Substitutions in a nanobody designed against a DUF6429 domain-containing protein

The target was a bacterial DUF6429 domain-containing protein.

Target sequence: MPIDAAVLALLRLTLHDGRRAWKGFDWDIMDRLHRKGWITDPVGKAKSFAFTDEGLERSEQLLQQLFGKGDEPET

Starting nanobody, numbered sequentially rather than by an antibody scheme: QWQLVESGGGLVQAGGSLRLSCTASGFTVSDFYLGWYRQTAGNEREWVAFIFRDGRTGYADSVEGRFTISRDNAKNTVYLQMNSLKPEDTAVYYCAAIRLDYRHLRMYAYWGQGTPVTVSS

Predicted starting complex, target first:
Amino acid sequence: MPIDAAVLALLRLTLHDGRRAWKGFDWDIMDRLHRKGWITDPVGKAKSFAFTDEGLERSEQLLQQLFGKGDEPET
Amino acid sequence: QWQLVESGGGLVQAGGSLRLSCTASGFTVSDFYLGWYRQTAGNEREWVAFIFRDGRTGYADSVEGRFTISRDNAKNTVYLQMNSLKPEDTAVYYCAAIRLDYRHLRMYAYWGQGTPVTVSS
Repeated sequence: MPIDAAVLALLRLTLHDGRRAWKGFDWDIMDRLHRKGWITDPVGKAKSFAFTDEGLERSEQLLQQLFGKGDEPET
Repeated sequence: QWQLVESGGGLVQAGGSLRLSCTASGFTVSDFYLGWYRQTAGNEREWVAFIFRDGRTGYADSVEGRFTISRDNAKNTVYLQMNSLKPEDTAVYYCAAIRLDYRHLRMYAYWGQGTPVTVSS
């Protein structure tokens, strides 16, 4: 489950055209996100998919959790 | 400590090309997801392109086929080649490096200062 959350957050970083995002992650993960109702069906030739309304909300929440307070570089 | 510095922006006529560069210091770009974003006045920052650590690339629908992201690990630099430029590509372009800490479920982002690009008709 942690990997699905991380990927959903990374997909949010590729948000463009309102609710579309880049279809670039492992098929098994993308399929799970679709079955959870967060993204549209990733099957097909399009290089992008859309977030559902729930997916938009969840991905924003996960980004906030993953970045947390003090979104500073760790080096 | 760490820094991302963009360069290569400027004024160009529609149909023209620009190559943006982003050089990192204080960290190694090959360890990161690397990307470009752009922002116009009054709007949210918009994703343009990513390059993954394994070399896979992705592009926003509006730039697919016109822009190319690449990386030179020896120079610690990521590039955005922008061809067939249109007035709607006018924006401030930002370079980003993203590290994901799976152990703690944390993300860290390094951002450059931005380089303005203006495409005249």

All structures and effects on binding described here were computational predictions, not laboratory measurements.

Against the target, the variant carrying Phe50→Met, Tyr59→His and Leu105→Pro was predicted to perform far better than the starting design. In CDR3, Leu105 had only grazed target Gln65 and Leu66, whereas the proline ring packed against target Met1 and Leu66 and may have steadied the loop. Both CDR2 substitutions reduced contact, at position 50 with target Leu13 and Thr14 and at position 59 with target Trp22, while binder Trp2 gained contact with target Glu74. Proline was a plausible but unisolated contributor. All three substitutions were kept in the incumbent, the best design so far.

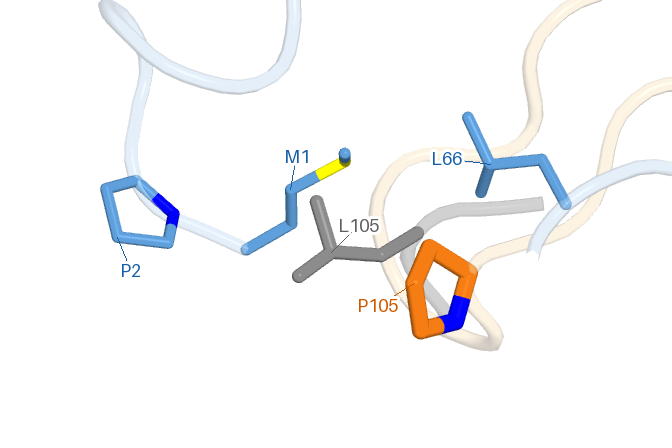
Leu105→Pro near target Met1, Pro2 and Leu66, with the old side chain gray, the new one orange and target residues blue. Here and below, any dashes link polar atoms that lie close in one sampled model; only those that persist from model to model count as bonds in the text.

Put simply, Tyr102→Arg in CDR3 was predicted to make the binder stick more tightly, and it was retained. Tyrosine had rested against target Ala6 alone. Arginine kept that contact, added target Met1 and Ile3, and hydrogen-bonded to the Met1 backbone through both its main chain and its side chain. A long, flexible hydrogen-bond donor apparently suited this end of the target. Elsewhere, binder Glu44 reached target Thr75, while binder Trp2 left target Pro73 and Glu74.

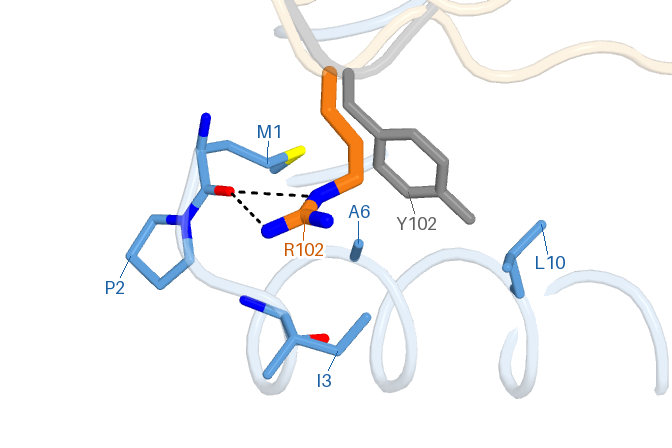
Tyr102→Arg beside target Met1, Ile3 and Ala6.

The Ile98→Arg variant was modelled as probably far looser than the incumbent and was discarded. This CDR3 isoleucine had lain against target Leu13, and with arginine the binder could not be placed reliably. A charge on that nonpolar patch was a likely cause.

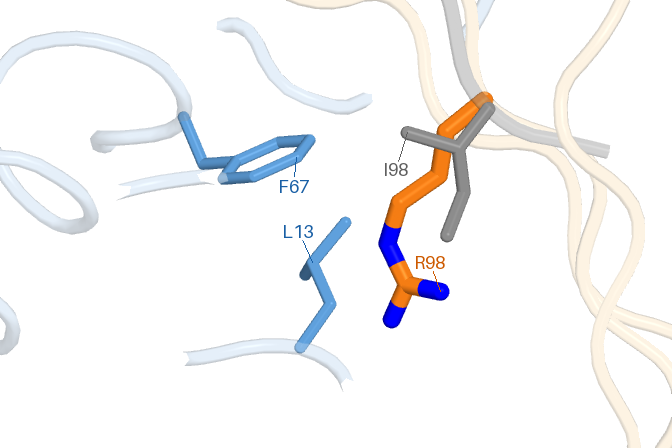
Ile98→Arg with target Leu13 and Phe67.

With Arg56→Met, Thr57→Ile and Met107→Tyr, the nanobody was expected to bind far less readily, and no dependable complex emerged. In CDR2, Arg56 had hydrogen-bonded to the backbone of target Gly24, and Thr57 had brushed target Trp22. Met107 in CDR3 had nestled among target Leu13, Leu63, Leu66 and Phe67. Either losing the hydrogen bond or forcing a rigid ring into that cluster could have been responsible.

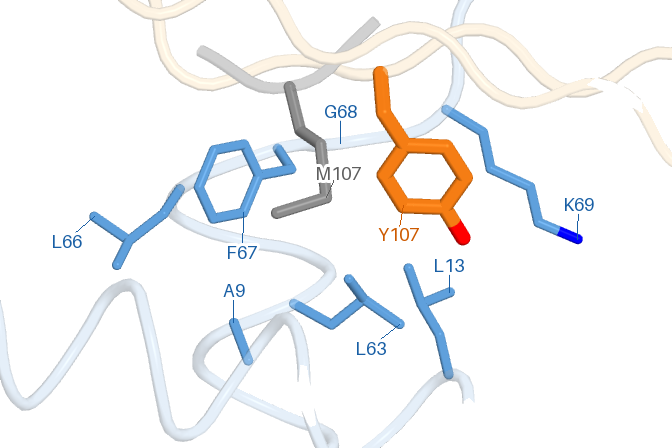
Met107→Tyr among target Leu13, Leu63, Leu66 and Phe67.

Against the target, the form combining Phe52→Leu, Leu100→Trp and Arg102→Val performed far worse than the incumbent in the prediction. Leu52 in CDR2 kept target Trp22 but lost Phe25. In CDR3, Trp100 kept target Ala6 and Leu10 but lost Leu66, and the short Val102 preserved none of the arginine's contacts. Binder Pro105 also came away from the target, so the damage could not be assigned to one site.

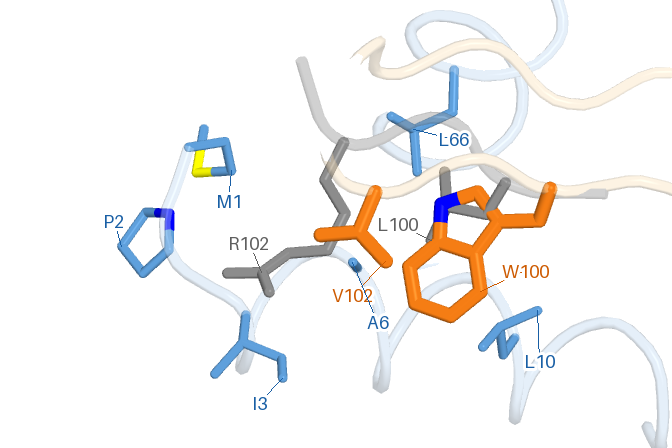
Leu100→Trp and Arg102→Val near target Met1, Ile3, Ala6, Leu10 and Leu66.

In short, Tyr33→Ile in CDR1 gave a tighter predicted hold on the target, and this variant became the incumbent. Tyrosine had packed against target Leu10, which the smaller isoleucine scarcely reached. The contacts did not explain the improvement.

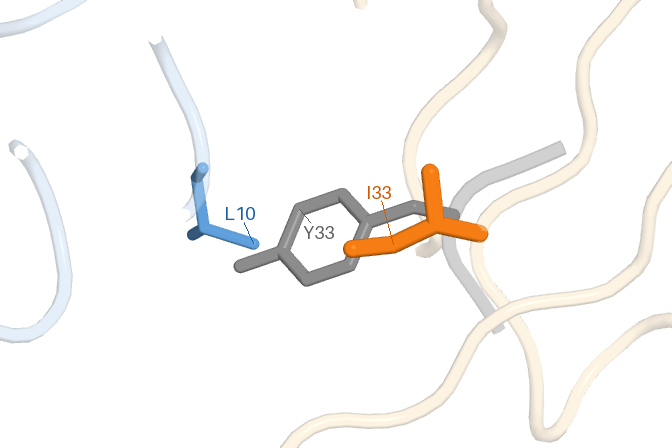
Tyr33→Ile next to target Leu10.

The variant with Phe32→Asp, His104→Ser and Pro105→Tyr was flagged by the prediction as probably far looser than the incumbent. Positions 32 in CDR1 and 104 in CDR3 made no lasting contact before or after. Tyr105 only skimmed target Leu66, where proline had packed against both Met1 and Leu66, and binder Leu100 lost target Met1, Ala6 and Leu66. Despite a few new contacts elsewhere, this suggested a costly shift in CDR3, though no single substitution could be blamed.

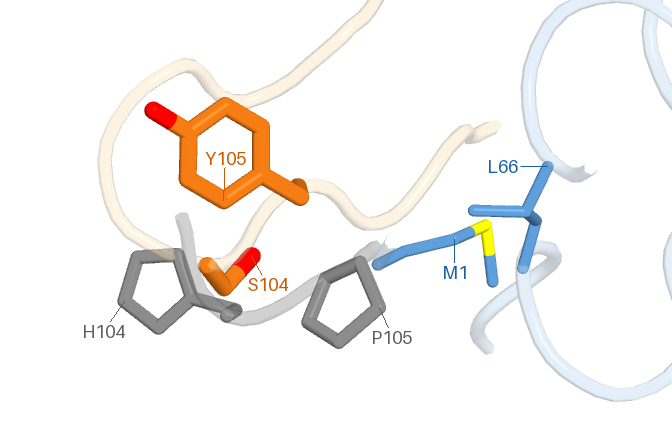
Pro105→Tyr and His104→Ser with target Met1 and Leu66.

Given Ile98→Trp, Arg106→Tyr and Ala109→Asp, all in CDR3, the nanobody was predicted to bind much less readily. Trp98 kept target Leu13 and added Phe67, Tyr106 turned a glancing contact with target Leu66 into packing against Leu66 and Gly68, and Asp109 stayed on target Phe67. However, binder Leu100 lost target Met1, Ala6 and Leu10. The added bulk may have displaced the loop, and a carboxylate was probably a poor partner for a phenyl ring.

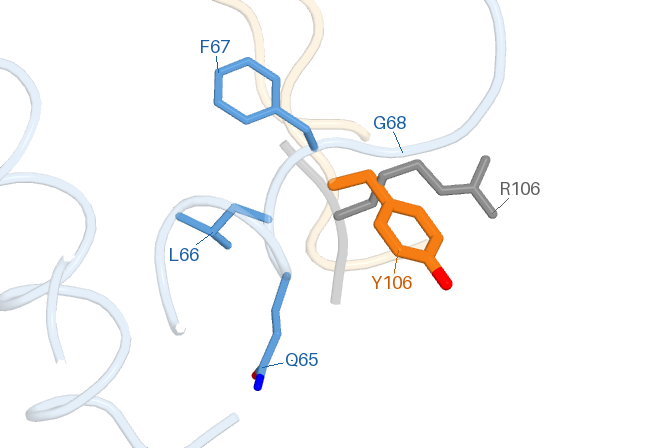
Arg106→Tyr alongside target Gln65, Leu66, Phe67 and Gly68.

Against the target, the Arg56→Leu form was computed to perform far worse than the incumbent. Leucine settled against target Trp22, but its hydrocarbon side chain could not replace the hydrogen bond from CDR2 to the backbone of target Gly24. Binder Met50 and Met107 gained packing, while binder Leu100 lost target Met1, Ala6 and Leu10. The arginine may therefore have helped to orient the whole binder.

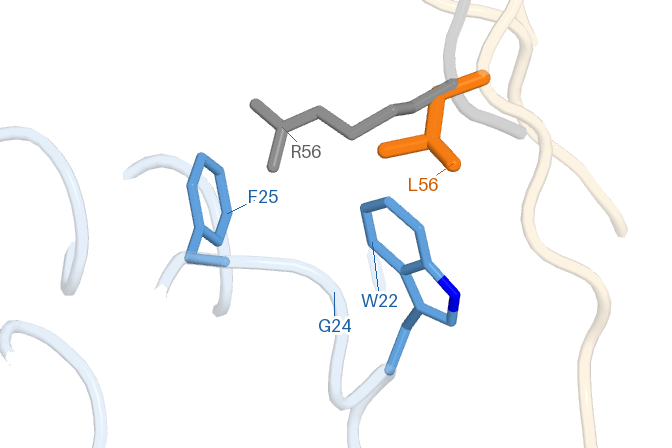
Arg56→Leu near target Trp22, Gly24 and Phe25.

Put simply, the reversion Arg102→Tyr made the modelled binder stick less tightly. The hydrogen bonds to target Met1 and the packing against Met1, Ile3 and Ala6 disappeared, and tyrosine found no stable partner. Binder Leu100 also lost target Leu10. The preference for arginine thus held with Ile33 in place.

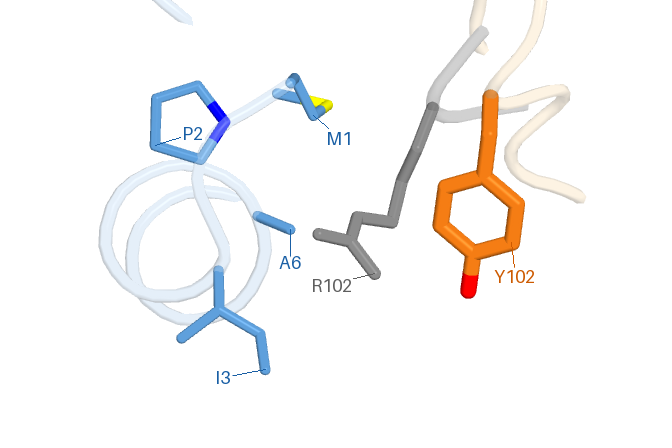
Arg102→Tyr beside target Met1, Pro2, Ile3 and Ala6.

The CDR3 variant with Leu100→Val, Pro105→Ala and Ala109→Ser was probably looser than the incumbent, according to the prediction. Leu100 had spanned target Met1, Ala6, Leu10 and Leu66, of which the shorter valine reached only Leu10. Ala105 made only faint contact with target Met1 and Leu66, while Ser109 kept target Phe67. Binder Ile33 gained target Leu10, and binder Met107 lost target Leu63. Thinner nonpolar packing overall was a reasonable explanation.

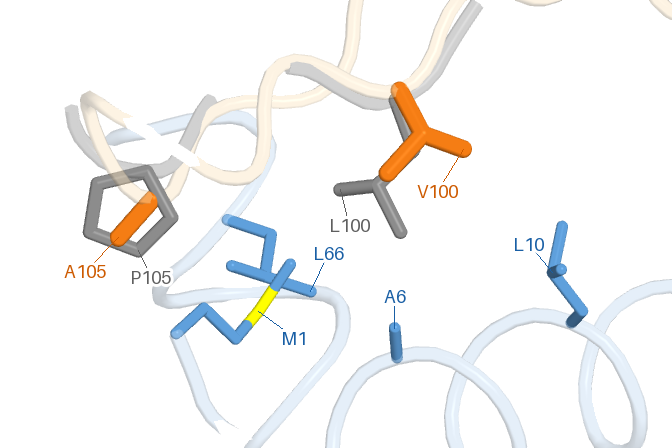
Leu100→Val and Pro105→Ala with target Met1, Ala6, Leu10 and Leu66.

After Gly58→Glu in CDR2, the nanobody was expected to bind far less readily, and its position on the target became uncertain. Glycine had just touched target Trp22. There may have been no room for a long, charged side chain beside that ring.

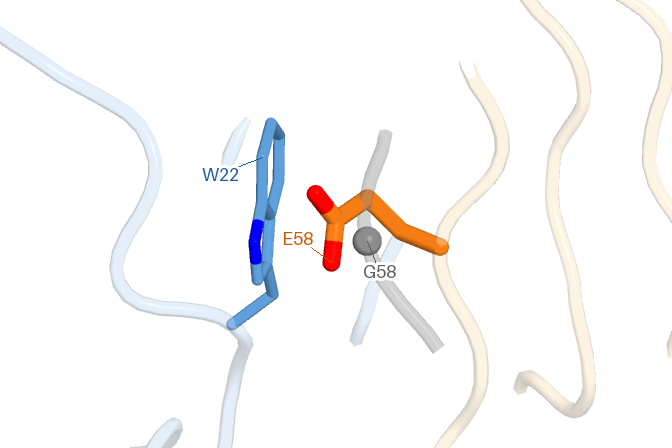
Gly58→Glu next to target Trp22.

Against the target, the form with Arg106→Tyr alone was predicted to perform far worse than the incumbent. Arginine had hardly met target Leu66, whereas Tyr106 packed against it and formed a hydrogen bond between the two backbones. Yet binder Leu100 again lost target Met1, Ala6 and Leu10. The local gain seemed to come at the expense of more valuable packing elsewhere in CDR3.

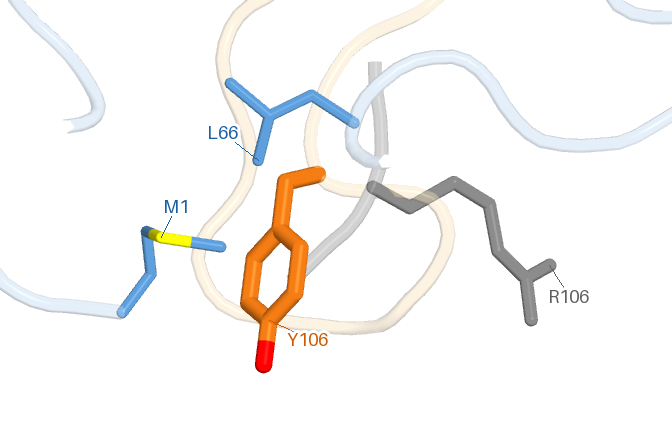
Arg106→Tyr with target Met1 and Leu66.

In short, Leu100→Pro greatly loosened the predicted hold on the target, and no trustworthy bound arrangement was found. Leucine had bridged target Met1, Ala6, Leu10 and Leu66. Proline, which is shorter and restricts the backbone, presumably could not fill that space and may have distorted CDR3.

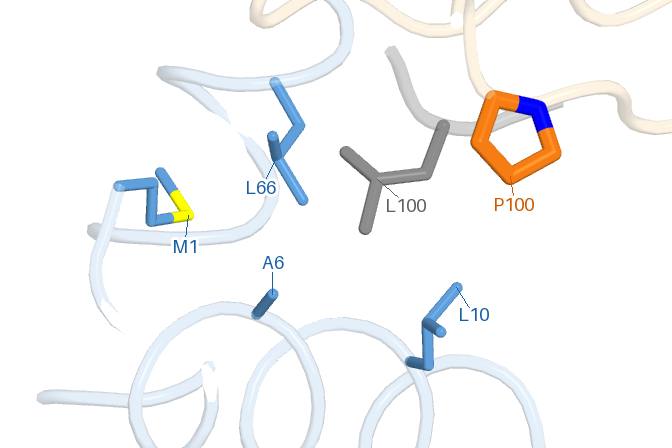
Leu100→Pro among target Met1, Ala6, Leu10 and Leu66.

The combination of Met50→Phe, Arg56→Tyr and Ala109→Asp was modelled as probably far looser than the incumbent, with no reliable placement. Met50 had lightly touched target Leu13 and Thr14, Arg56 had bonded to target Gly24, and Ala109 had sat against target Phe67. Since the starting design accommodated Phe50, the lost arginine and the new negative charge were the likelier causes, although neither was isolated here.

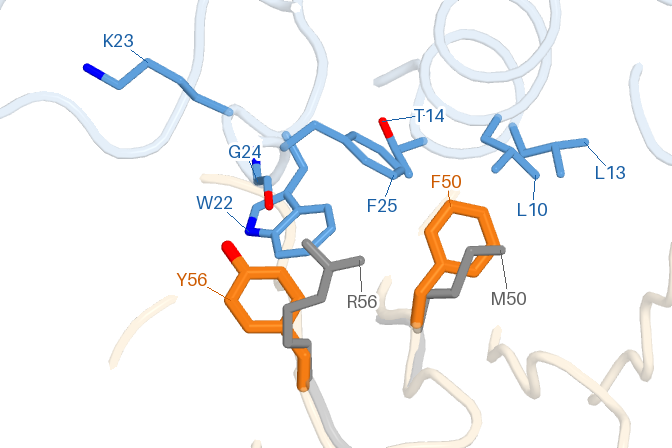
Arg56→Tyr and Met50→Phe, laid onto the earlier design's pose, near target Leu13, Thr14, Trp22 and Gly24.

With Phe52→Ala, Leu100→Arg and Ala109→Tyr, the nanobody was computed to bind much less readily, and no convincing complex was obtained. The substitutions removed the ring that had met target Trp22 and Phe25, put a charge where leucine had faced target Ala6 and Leu10, and added bulk beside target Phe67. Any of these could have disrupted the interface.

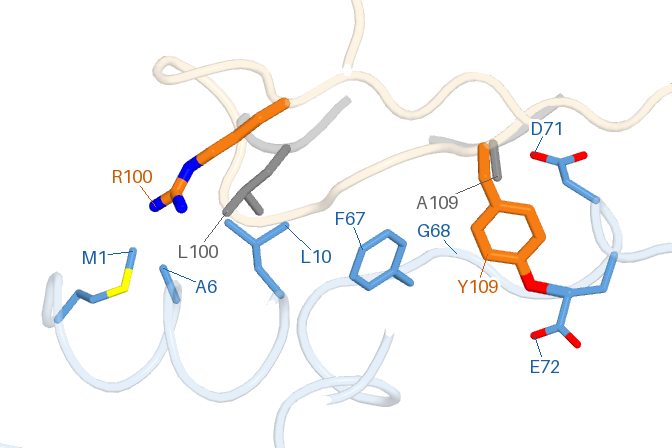
Ala109→Tyr and Leu100→Arg near target Met1, Ala6, Leu10 and Phe67.

Against the target, the Arg106→Trp form performed far worse than the incumbent in the prediction. Like tyrosine, tryptophan replaced a marginal contact with packing and a backbone hydrogen bond to target Leu66. Binder Ile98 and Pro105 also gained target Phe67, but binder Leu100 lost target Met1, Ala6 and Leu66. Both aromatic residues thus appeared to pull CDR3 out of its preferred fit.

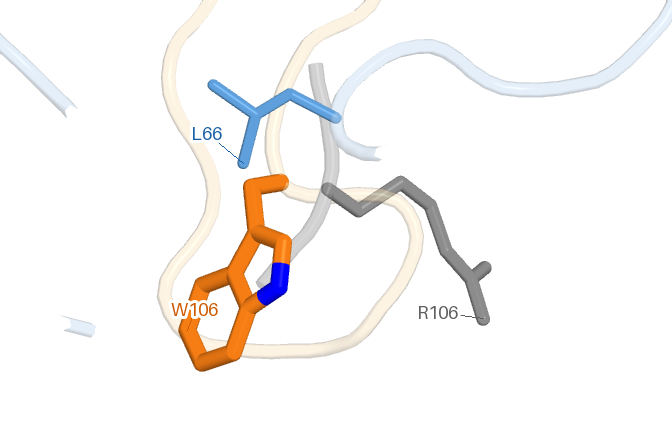
Arg106→Trp beside target Leu66.

Put simply, Leu34→Asn, Arg102→Tyr and Ala109→Leu together were predicted to make the binder stick far less tightly. Tyr102 only grazed target Met1, without the arginine's hydrogen bonds, and binder Leu100 and Pro105 lost some packing, while Leu109 remained on target Phe67. Position 34 in CDR1 had no steady contact in either form, so any effect there was probably indirect, perhaps through the nanobody's core.

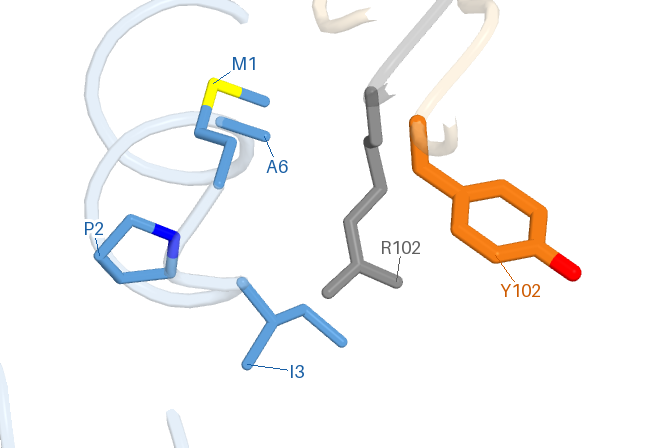
Arg102→Tyr near target Met1, Ile3 and Ala6.

The best design overall was the incumbent established by Tyr33→Ile, which also carried Phe50→Met, Tyr59→His, Tyr102→Arg and Leu105→Pro. It was predicted to bind far better than the starting design, with moderate confidence in the modelled interface.

Final sequence: QWQLVESGGGLVQAGGSLRLSCTASGFTVSDFILGWYRQTAGNEREWVAMIFRDGRTGHADSVEGRFTISRDNAKNTVYLQMNSLKPEDTAVYYCAAIRLDRRHPRMYAYWGQGTPVTVSS

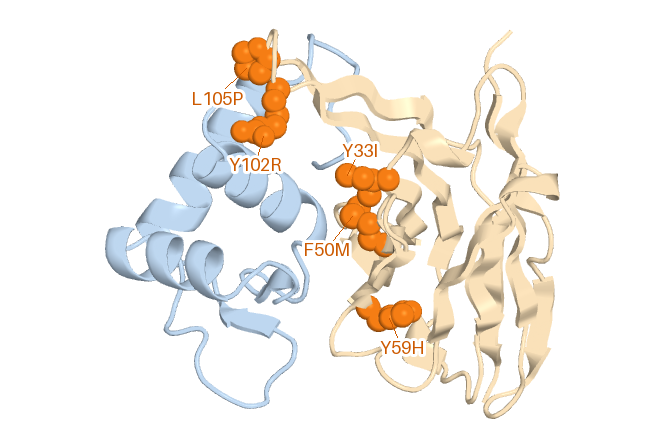
The whole final complex, with the target pale blue, the binder pale orange and side chains that differ from the start as orange spheres.

The predictions favored a binder whose CDR3 laid aliphatic side chains over the target's nonpolar helical surface. Ile98 met target Leu13, Leu100 bridged target Met1, Ala6, Leu10 and Leu66, and Pro105 met target Met1 and Leu66. The flexible Met107 fitted among target Leu13, Leu63, Leu66 and Phe67, with the small Ala109 beside Phe67. Single substitutions supported arginine at positions 56 and 102, where it hydrogen-bonded to the target backbone at Gly24 and Met1 respectively, and isoleucine over tyrosine at position 33.

The aromatic binder residues Trp47 and Phe52 packed against target Trp22. In the framework, Tyr37 hydrogen-bonded to the backbone of target Leu13, and Asp61 and Glu64 formed salt bridges with target Arg20 and Lys47, although no framework position was varied.

The predictions disfavored arginine at binder position 98, glutamate at 58, leucine at 56, proline at 100, and tyrosine or tryptophan at 106. Every variant that replaced Phe52, Leu100, Pro105, Met107 or Ala109 also fell behind, mostly in combinations that left the cause unresolved. Above all, they favored keeping Leu100 seated, since new contacts elsewhere never yielded an improvement when its packing was lost.